# Tuning a nanobody against VapC

An arginine sits on a helix of the tRNA(fMet)-specific endonuclease VapC, its positive charge close to a run of greasy leucines. That mixed surface is the target for our binder, a 120-residue nanobody.

The target sequence: MYLVDTNVWLELLLLQERATEVRRFLQSVDADQLTMTEFALNSIGLITSKLRKEEVFEAFISDILEDSAVRRICLSAFDHAYQYVAAERNGLVLVSFDADFDKTDMKRKTPADLLESGFL

The starting nanobody: QVQLQESGGGLVQAGGSLRLSCAASGSISSLSITGWYRQAPGKQRELLASIIASVVPKYADSVKDRFTISRDNAKNTVYLQINSLKPEDTAVYYCNSEGLFKSAGGTDYWGQGTQVTVSS

Computed backbone of the complex, before any changes:
């Protein structure tokens, strides 16, 4: 079970430098093993709207949340503490490109870490 | 299953333009990444451009100023506009569609290719 952070989704949705890495990770994992927070969902919606790429968010909602088994987690906290608490309380592996988690005792993984380490 | 059909290739003089089309039959995800590749004789296939939805294109640096990718979701068709053609652009041009998630039937579909020949 994996908690996928906002920046991992956005890397793919905006075809950024590591989009291929994200696609390989998603193709290696059954959708029912993937989770995201409602905070991450809201952040994706906000960012895609600010970039005037709302079609991407509409496709994300349709393909990932309505037609797949990707799970959502609702908590009251915000920022990195929110993602940390969500992962810890639910026994999830945090998947994130945000190295600021490394400044804490959080053991985040990148998609590349999971592909190379045989976790998948 | 998805089938892809390229069209719009042909013989053109240097400095000319062509518009390549990639029509998809069957249902593809809005988040599928559709791309254009080319392969010249004796060379490896190279990625030229990719698009997700109709609003997130990405280009190889070698073609960024001359090529434009677009997608018409209503027609289920992806286009590549290729301008200021040079003899070095002579190749077979292929379209590809890559699925987002793990699939029993595979995630990667290719067309048969369309020949572009640029005369000096």
């Amino acid at each position: 079970m994996y908690l996928v952070d906002t920046n991992v989704w956005l890397e793919l949705l905006l075809l950024q430098e590591r989009a291929t890495e994200v696609r390989r990770f998603l193709q290696s994992v059954d959708a029912d093993q993937l989770t995201m927070t409602e905070f991450a969902l809201n952040s994706i919606g906000l960012i895609t709207s600010k970039l005037r790429k709302e079609e991407v968010f509409e496709a994300f909602i349709s393909d990932i949340l309505e037609d797949s088994a990707v799970r959502r987690i609702c908590l009251s906290a915000f920022d990195h503490a929110y993602q940390y608490v969500a992962a810890e309380r639910n026994g999830l592996v945090l998947v994130s490109f945000d190295a600021d988690f490394d400044k804490t005792d959080m053991k985040r993984k990148t998609p590349a870490d999971l592909l190379e380490s045989g976790f998948l | 299953q998805v089938q892809l059909q390229e069209s719009g290739g042909g013989l053109v003089q240097a400095g000319g333009s062509l518009r390549l089309s990639c029509a998809a039959s069957g249902s593809i995800s809005s988040l599928s990444i559709t791309g254009w590749y080319r392969q010249a004789p004796g060379k490896q296939r190279e990625l030229l451009a990719s698009i997700i939805a109709s609003v997130v294109p990405k280009y190889a640096d070698s073609v960024k100023d001359r090529f434009t990718i677009s997608r018409d979701n209503a027609k289920n068709t992806v286009y590549l506009q290729i301008n200021s053609l040079k003899p070095e652009d002579t190749a077979v041009y292929y379209c590809n569609s890559e699925g987002l998630f793990k699939s029993a039937g595979g995630t990667d579909y290719w067309g048969q290719g369309t020949q572009v020949t640029v005369s000096s």

Residues are numbered sequentially along each chain, without an antibody numbering scheme. Every structure and outcome here is a computed prediction, with no experiment behind it. In each round a script mutates the template, meaning the best design so far, and the variant is compared with it.

Round 1. What does T107S, in CDR3, do to target engagement? Result: probably nothing much. The binder's Thr107 only grazes target Gln27, and serine, a methyl group smaller, keeps no steady contact. Binder Lys58 gains a hydrogen bond to the target's Gln16 backbone, without evident benefit. The template stays.

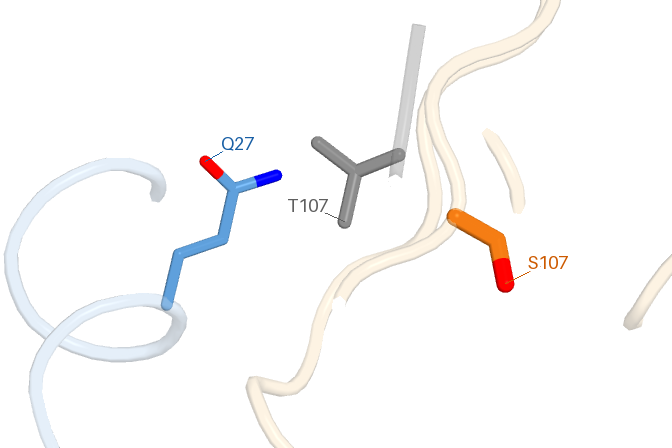
T107S near target Gln27, with the old side chain gray, the new one orange and target residues blue. Each close-up shows one of several predicted models, with close polar atoms joined by dashes; the text goes by what most predictions agree on, which may be fewer bonds.

Round 2. Does pairing A53G in CDR2 with K102R in CDR3 damage the interface? Result: yes, binding likely suffers. In the template, binder Ala53 rests against target Glu55, while binder Lys102 lies along Gln27 and Val29 and forms a salt bridge with Asp30. The variant cannot be placed reliably. Glycine loosens a backbone and arginine reshapes a charge, but either could be responsible, and neither is kept.

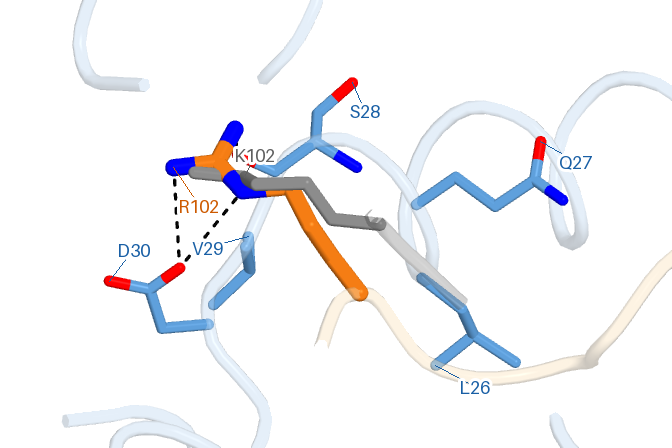
K102R beside target residues Leu26 through Asp30.

Round 3. Is I52Y, in CDR2, predicted to make a stronger binder or a weaker one? Result: neither; it comes out about level. Tyrosine preserves the isoleucine's contacts with target Leu13 and Leu15 and adds a hydrogen bond to the Leu13 backbone. Other contacts appear too, but binder Ala53 and Ser54 let go of target Glu55. Gains and losses seem to cancel, so Ile52 remains.

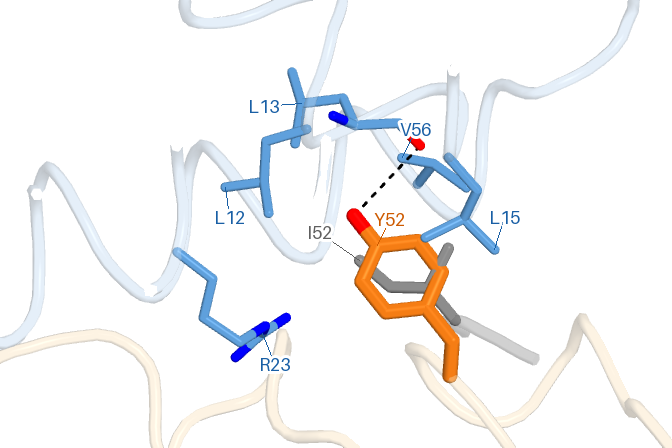
I52Y with target Leu12, Leu13, Leu15, Arg23 and Val56.

Round 4. Does F101M, in CDR3, help the nanobody stick? Result: yes, predicted binding improves greatly. The phenylalanine touches target Leu26, Leu34 and Ile64. Methionine keeps Leu26 and Ile64, trades Leu34 for Ala31, and hydrogen-bonds to Gln27 through its backbone. Binder Asp108 also gains a salt bridge with target Arg23. A flexible hydrophobic chain may let the loop settle better than a rigid ring does. This becomes the template.

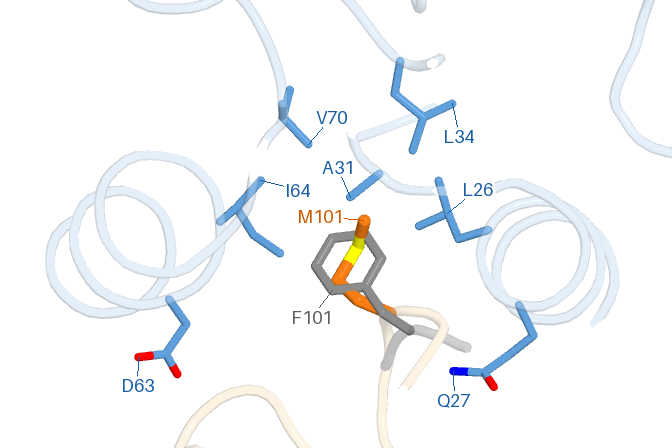
F101M among target Leu26, Gln27, Ala31, Leu34 and Ile64.

Round 5. Can a variant carrying S30T in CDR1 and K102G out-bind the template? Result: no, it is predicted to fall far short. Binder Ser30 only brushes target Ala59 and Asp63, whereas Lys102 supplies the salt bridge to Asp30 that glycine cannot make. No convincing complex emerges, and this round alone cannot separate the mutations. Both are dropped.

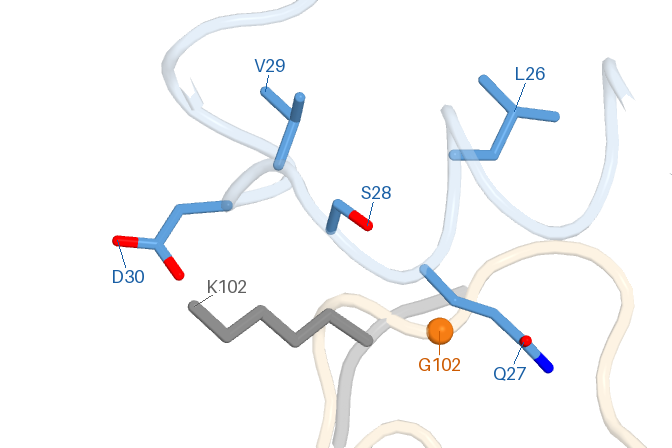
K102G, from the double mutant, near target Gln27, Val29 and Asp30.

Round 6. Following K102G alone, how does the binder compare with the template? Result: it is predicted to bind far worse. Again there is no dependable binding geometry, so this mutation is enough to account for the previous loss. Lysine probably contributes both its charge, paired with target Asp30, and its hydrocarbon stem, laid against Gln27 and Val29. Lys102 stays.

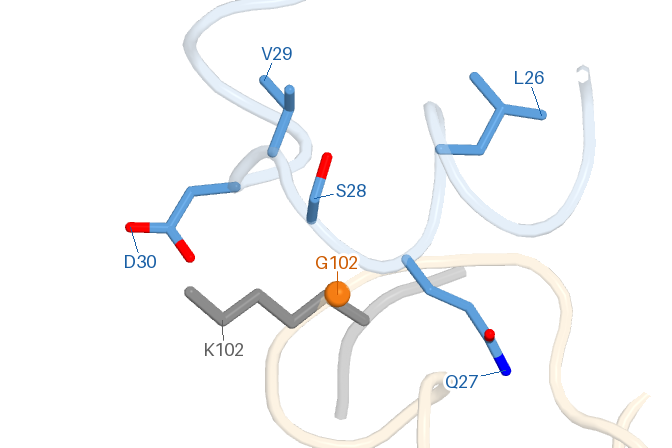
K102G alone, facing target residues Leu26 through Asp30.

Round 7. What consequence should we expect from I33E in CDR1? Result: probably much weaker engagement. Glutamate still touches target Leu15, as the isoleucine did, and adds a salt bridge with Arg23. However, binder Leu100 and Met101 lose their backbone hydrogen bonds to Gln27, and binder Ile52 leaves Leu13. A charge beside the leucines may cost more than the bridge repays. The template is unchanged.

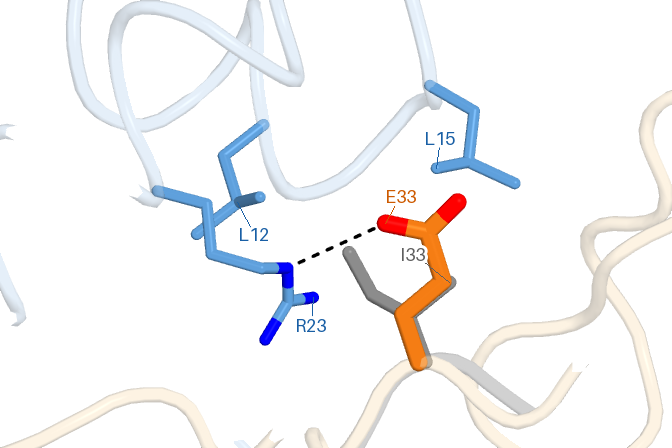
I33E near target Leu12, Leu15 and Arg23.

Round 8. Does V55F, in CDR2, harm the interface? Result: yes, binding likely suffers badly. The binder's Val55 nestles against target Lys53 and Glu55, with a backbone hydrogen bond to Lys53. With phenylalanine, the modelling finds no trustworthy fit. The ring may be too bulky to preserve that close approach, and valine is retained.

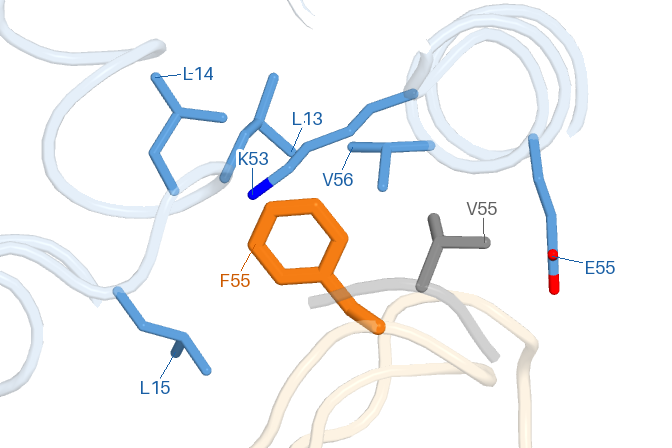
V55F with target Leu13 to Leu15, Lys53, Glu55 and Val56.

Round 9. Which better describes A53I, a stronger binder than the template or a weaker one? Result: a much weaker one, by prediction. Binder Ala53 puts just a methyl group against target Glu55, and the isoleucine variant has no well-defined placement. A branched side chain plausibly crowds this spot. We keep alanine.

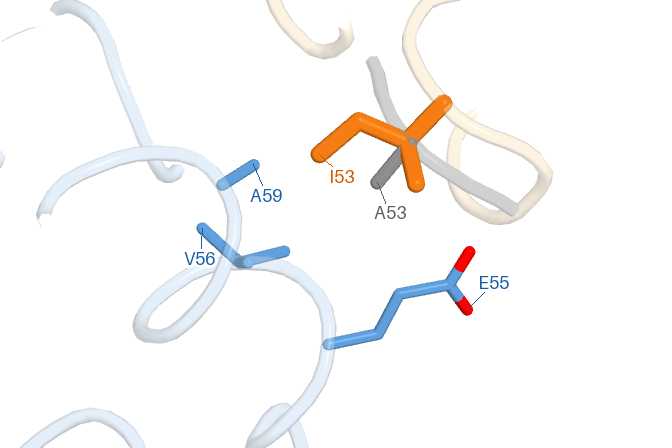
A53I facing target Glu55, Val56 and Ala59.

Round 10. Do S54R in CDR2 and M101S together improve the nanobody's grip? Result: no, they make predicted binding much worse. Binder Ser54 hydrogen-bonds to target Glu55 through both backbone and side chain, and Met101 meets Leu26, Ala31 and Ile64. The variant's position is unresolved. Arginine may be too long for the first job, or serine too small and polar for the second. Neither carries forward.

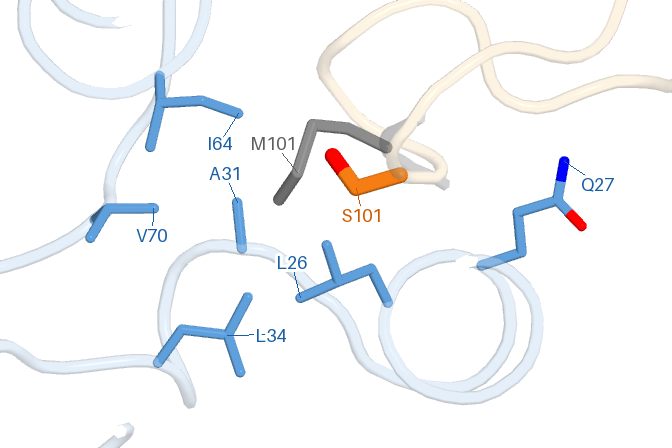
M101S among target Leu26, Gln27, Ala31, Leu34 and Ile64.

Round 11. Can S50D, in CDR2, out-bind the template? Result: no, it is expected to fall well short. Binder Ser50 only skims target Leu15, yet with aspartate no credible complex is found. So faint a contact explains little, though a negative charge beside leucine could be costly. The template stands.

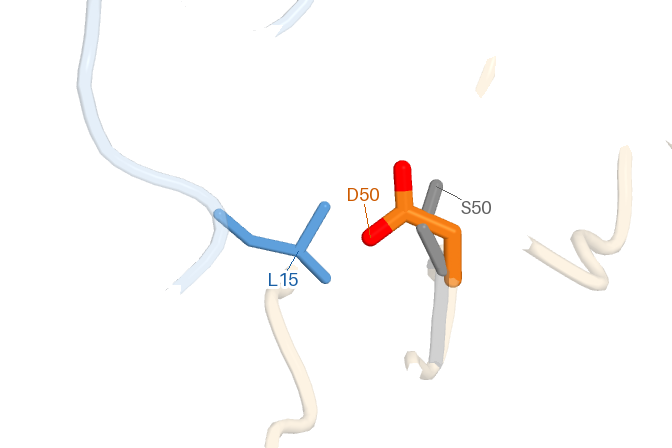
S50D near target Leu15, with the variant laid onto the earlier design's pose.

Round 12. How does the binder fare with S30T by itself? Result: it is predicted to bind better than the template. Where serine only brushed target Ala59 and Asp63, threonine sits against Glu55 and Ala59. Its extra methyl probably fills a little space along that helix. The gain comes even though binder Glu98 loses its salt bridge to Arg23, and Thr30 joins the template.

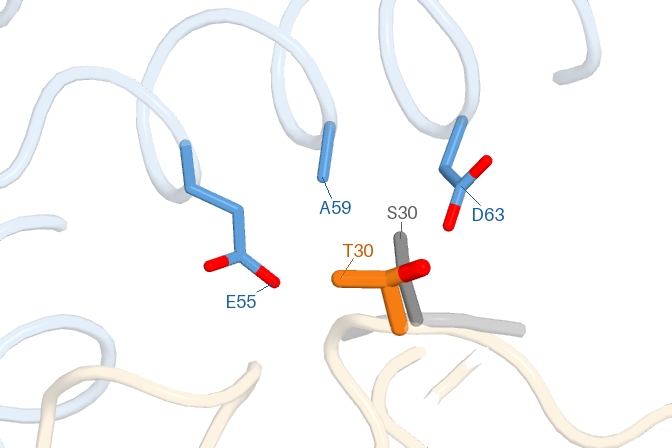
S30T beside target Glu55, Ala59 and Asp63.

Round 13. What do S50Q and the CDR3 mutation L100M do to engagement? Result: they probably strengthen it. The binder's neutral Gln50 skims target Leu15 just as serine did. Met100 keeps the leucine's contact with Leu12 and backbone hydrogen bond to Gln27, and also reaches Leu13. That added hydrophobic contact is a plausible reason, but neither mutation is tested alone. Both enter the template.

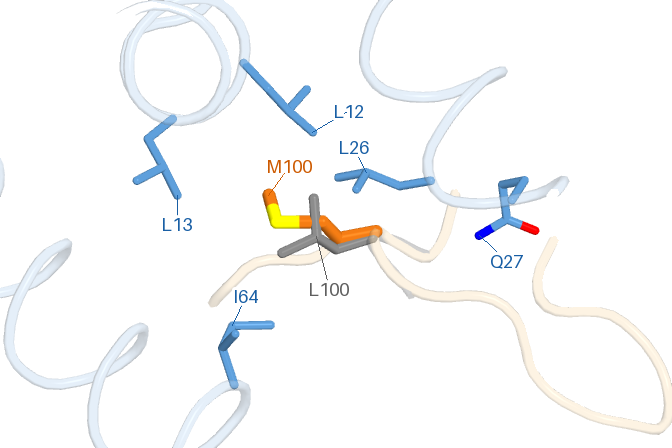
L100M with target Leu12, Leu13, Leu26, Gln27 and Ile64.

Round 14. Does D108Q, in CDR3, damage the interface? Result: yes, binding likely suffers. Binder Asp108 forms a salt bridge with target Arg23, while uncharged glutamine finds no lasting partner. Backbone hydrogen bonds from binder Gly99 to Arg23 and from Met100 to Gln27 also vanish, suggesting that the bridge helps seat the loop. Aspartate stays.

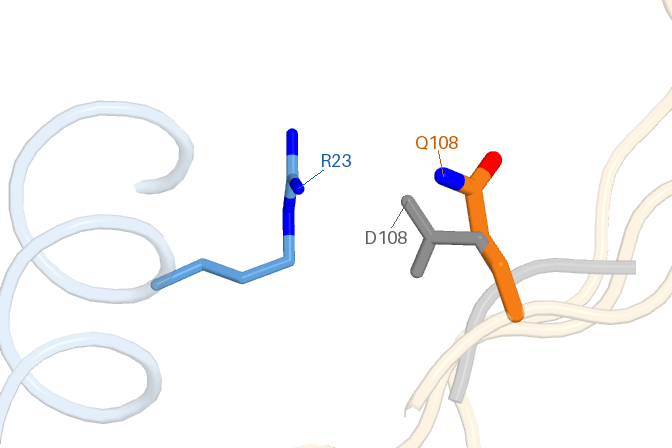
D108Q opposite target Arg23.

Round 15. Is G99R, also in CDR3, a stronger binder or a weaker one? Result: a weaker one, in the prediction. Arginine keeps the glycine's backbone hydrogen bonds to target Arg23 and Gln27 and adds no contact, while binder Ile33 shifts from Leu15 to Arg23. The contacts offer little explanation, though repulsion from Arg23 is possible. Gly99 is retained.

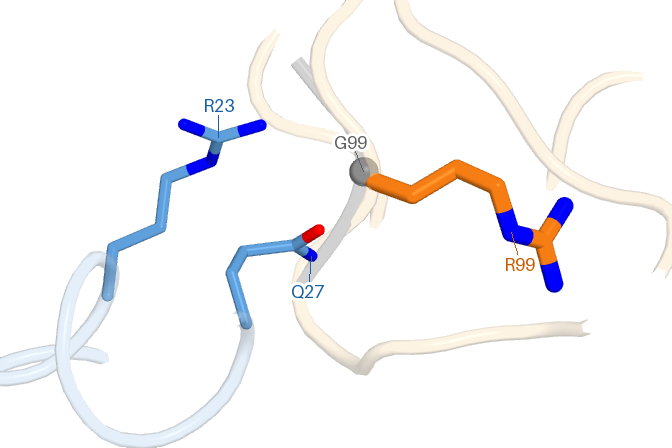
G99R next to target Arg23 and Gln27.

Round 16. Do L31I in CDR1 and I51V in CDR2 make the binder stick better? Result: no, modelled binding is far worse. Binder Ile31 keeps the leucine's contacts with target Leu13, Ala59, Phe60 and Ile64 and adds a backbone hydrogen bond to Asp63. Position 51 hardly reaches Leu15 either way. Farther off, binder Ile33 leaves Leu15, and Met100 and Thr107 lose hydrogen bonds to Gln27. These subtle shape changes may shift the whole fit, though neither can be singled out. Both are discarded.

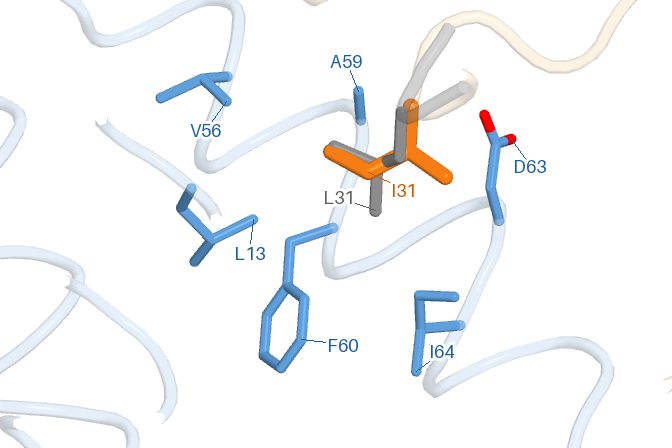
L31I among target Leu13, Val56, Ala59, Phe60, Asp63 and Ile64.

Round 17. Can V55Y with D108W out-bind the template? Result: no, it is predicted to fall far short. Binder Tyr55 spreads across target Leu13 to Leu15, Lys53 and Val56 and hydrogen-bonds to the Leu13 backbone, but loses the valine's backbone bond to Lys53. Trp108 gives up the Arg23 salt bridge with nothing steady in return. Both echo earlier losses at these positions, so either may contribute. The template is unchanged.

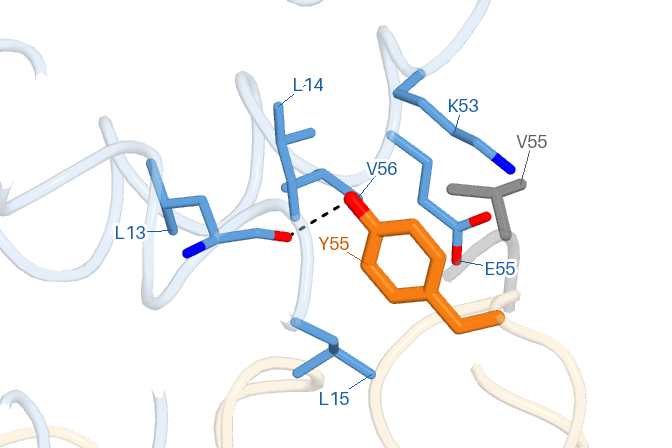
V55Y with target Leu13 to Leu15, Lys53, Glu55 and Val56.

The best design is the round 13 template, carrying S30T, S50Q, L100M and F101M. It has a confidently modelled interface and is predicted to bind far better than the starting nanobody.

Its sequence: QVQLQESGGGLVQAGGSLRLSCAASGSISTLSITGWYRQAPGKQRELLAQIIASVVPKYADSVKDRFTISRDNAKNTVYLQINSLKPEDTAVYYCNSEGMMKSAGGTDYWGQGTQVTVSS

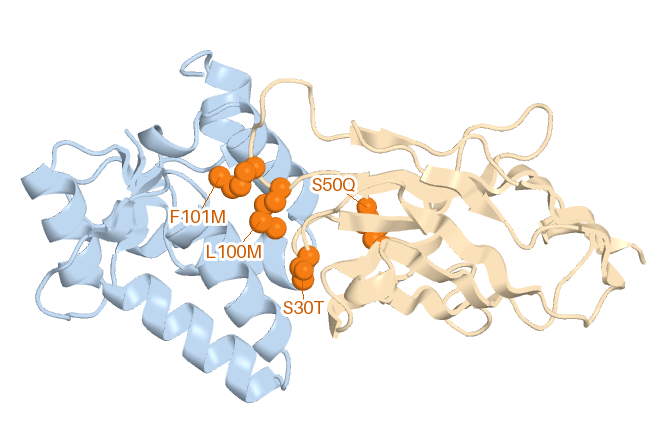
The final complex, with VapC pale blue, the nanobody pale orange and the side chains that differ from the start as orange spheres.

So what does VapC want from a binder? The predictions favor hydrophobic side chains over its leucine-rich surface, supplied by binder Leu31, Ile33, Ile52, Met100 and Met101. The clearest gain is flexible methionine at 101, against target Leu26, Ala31 and Ile64. Along the target's Lys53 to Ala59 stretch, they favor compact binder residues: Thr30, Ala53, Val55 and a hydrogen-bonding Ser54.

Around that core, they favor binder Lys102 paired with target Asp30, binder Asp108 paired with target Arg23, and a CDR3 backbone hydrogen-bonded to Arg23 and Gln27. Binder positions 52 and 107 allow some variation.

The predictions argue against removing those salt bridges, putting acids at binder positions 33 or 50 near target Leu15, adding bulk at 53 or 55, and placing arginine at 99. On this surface, a new contact seems worthwhile mainly when the surrounding fit survives it.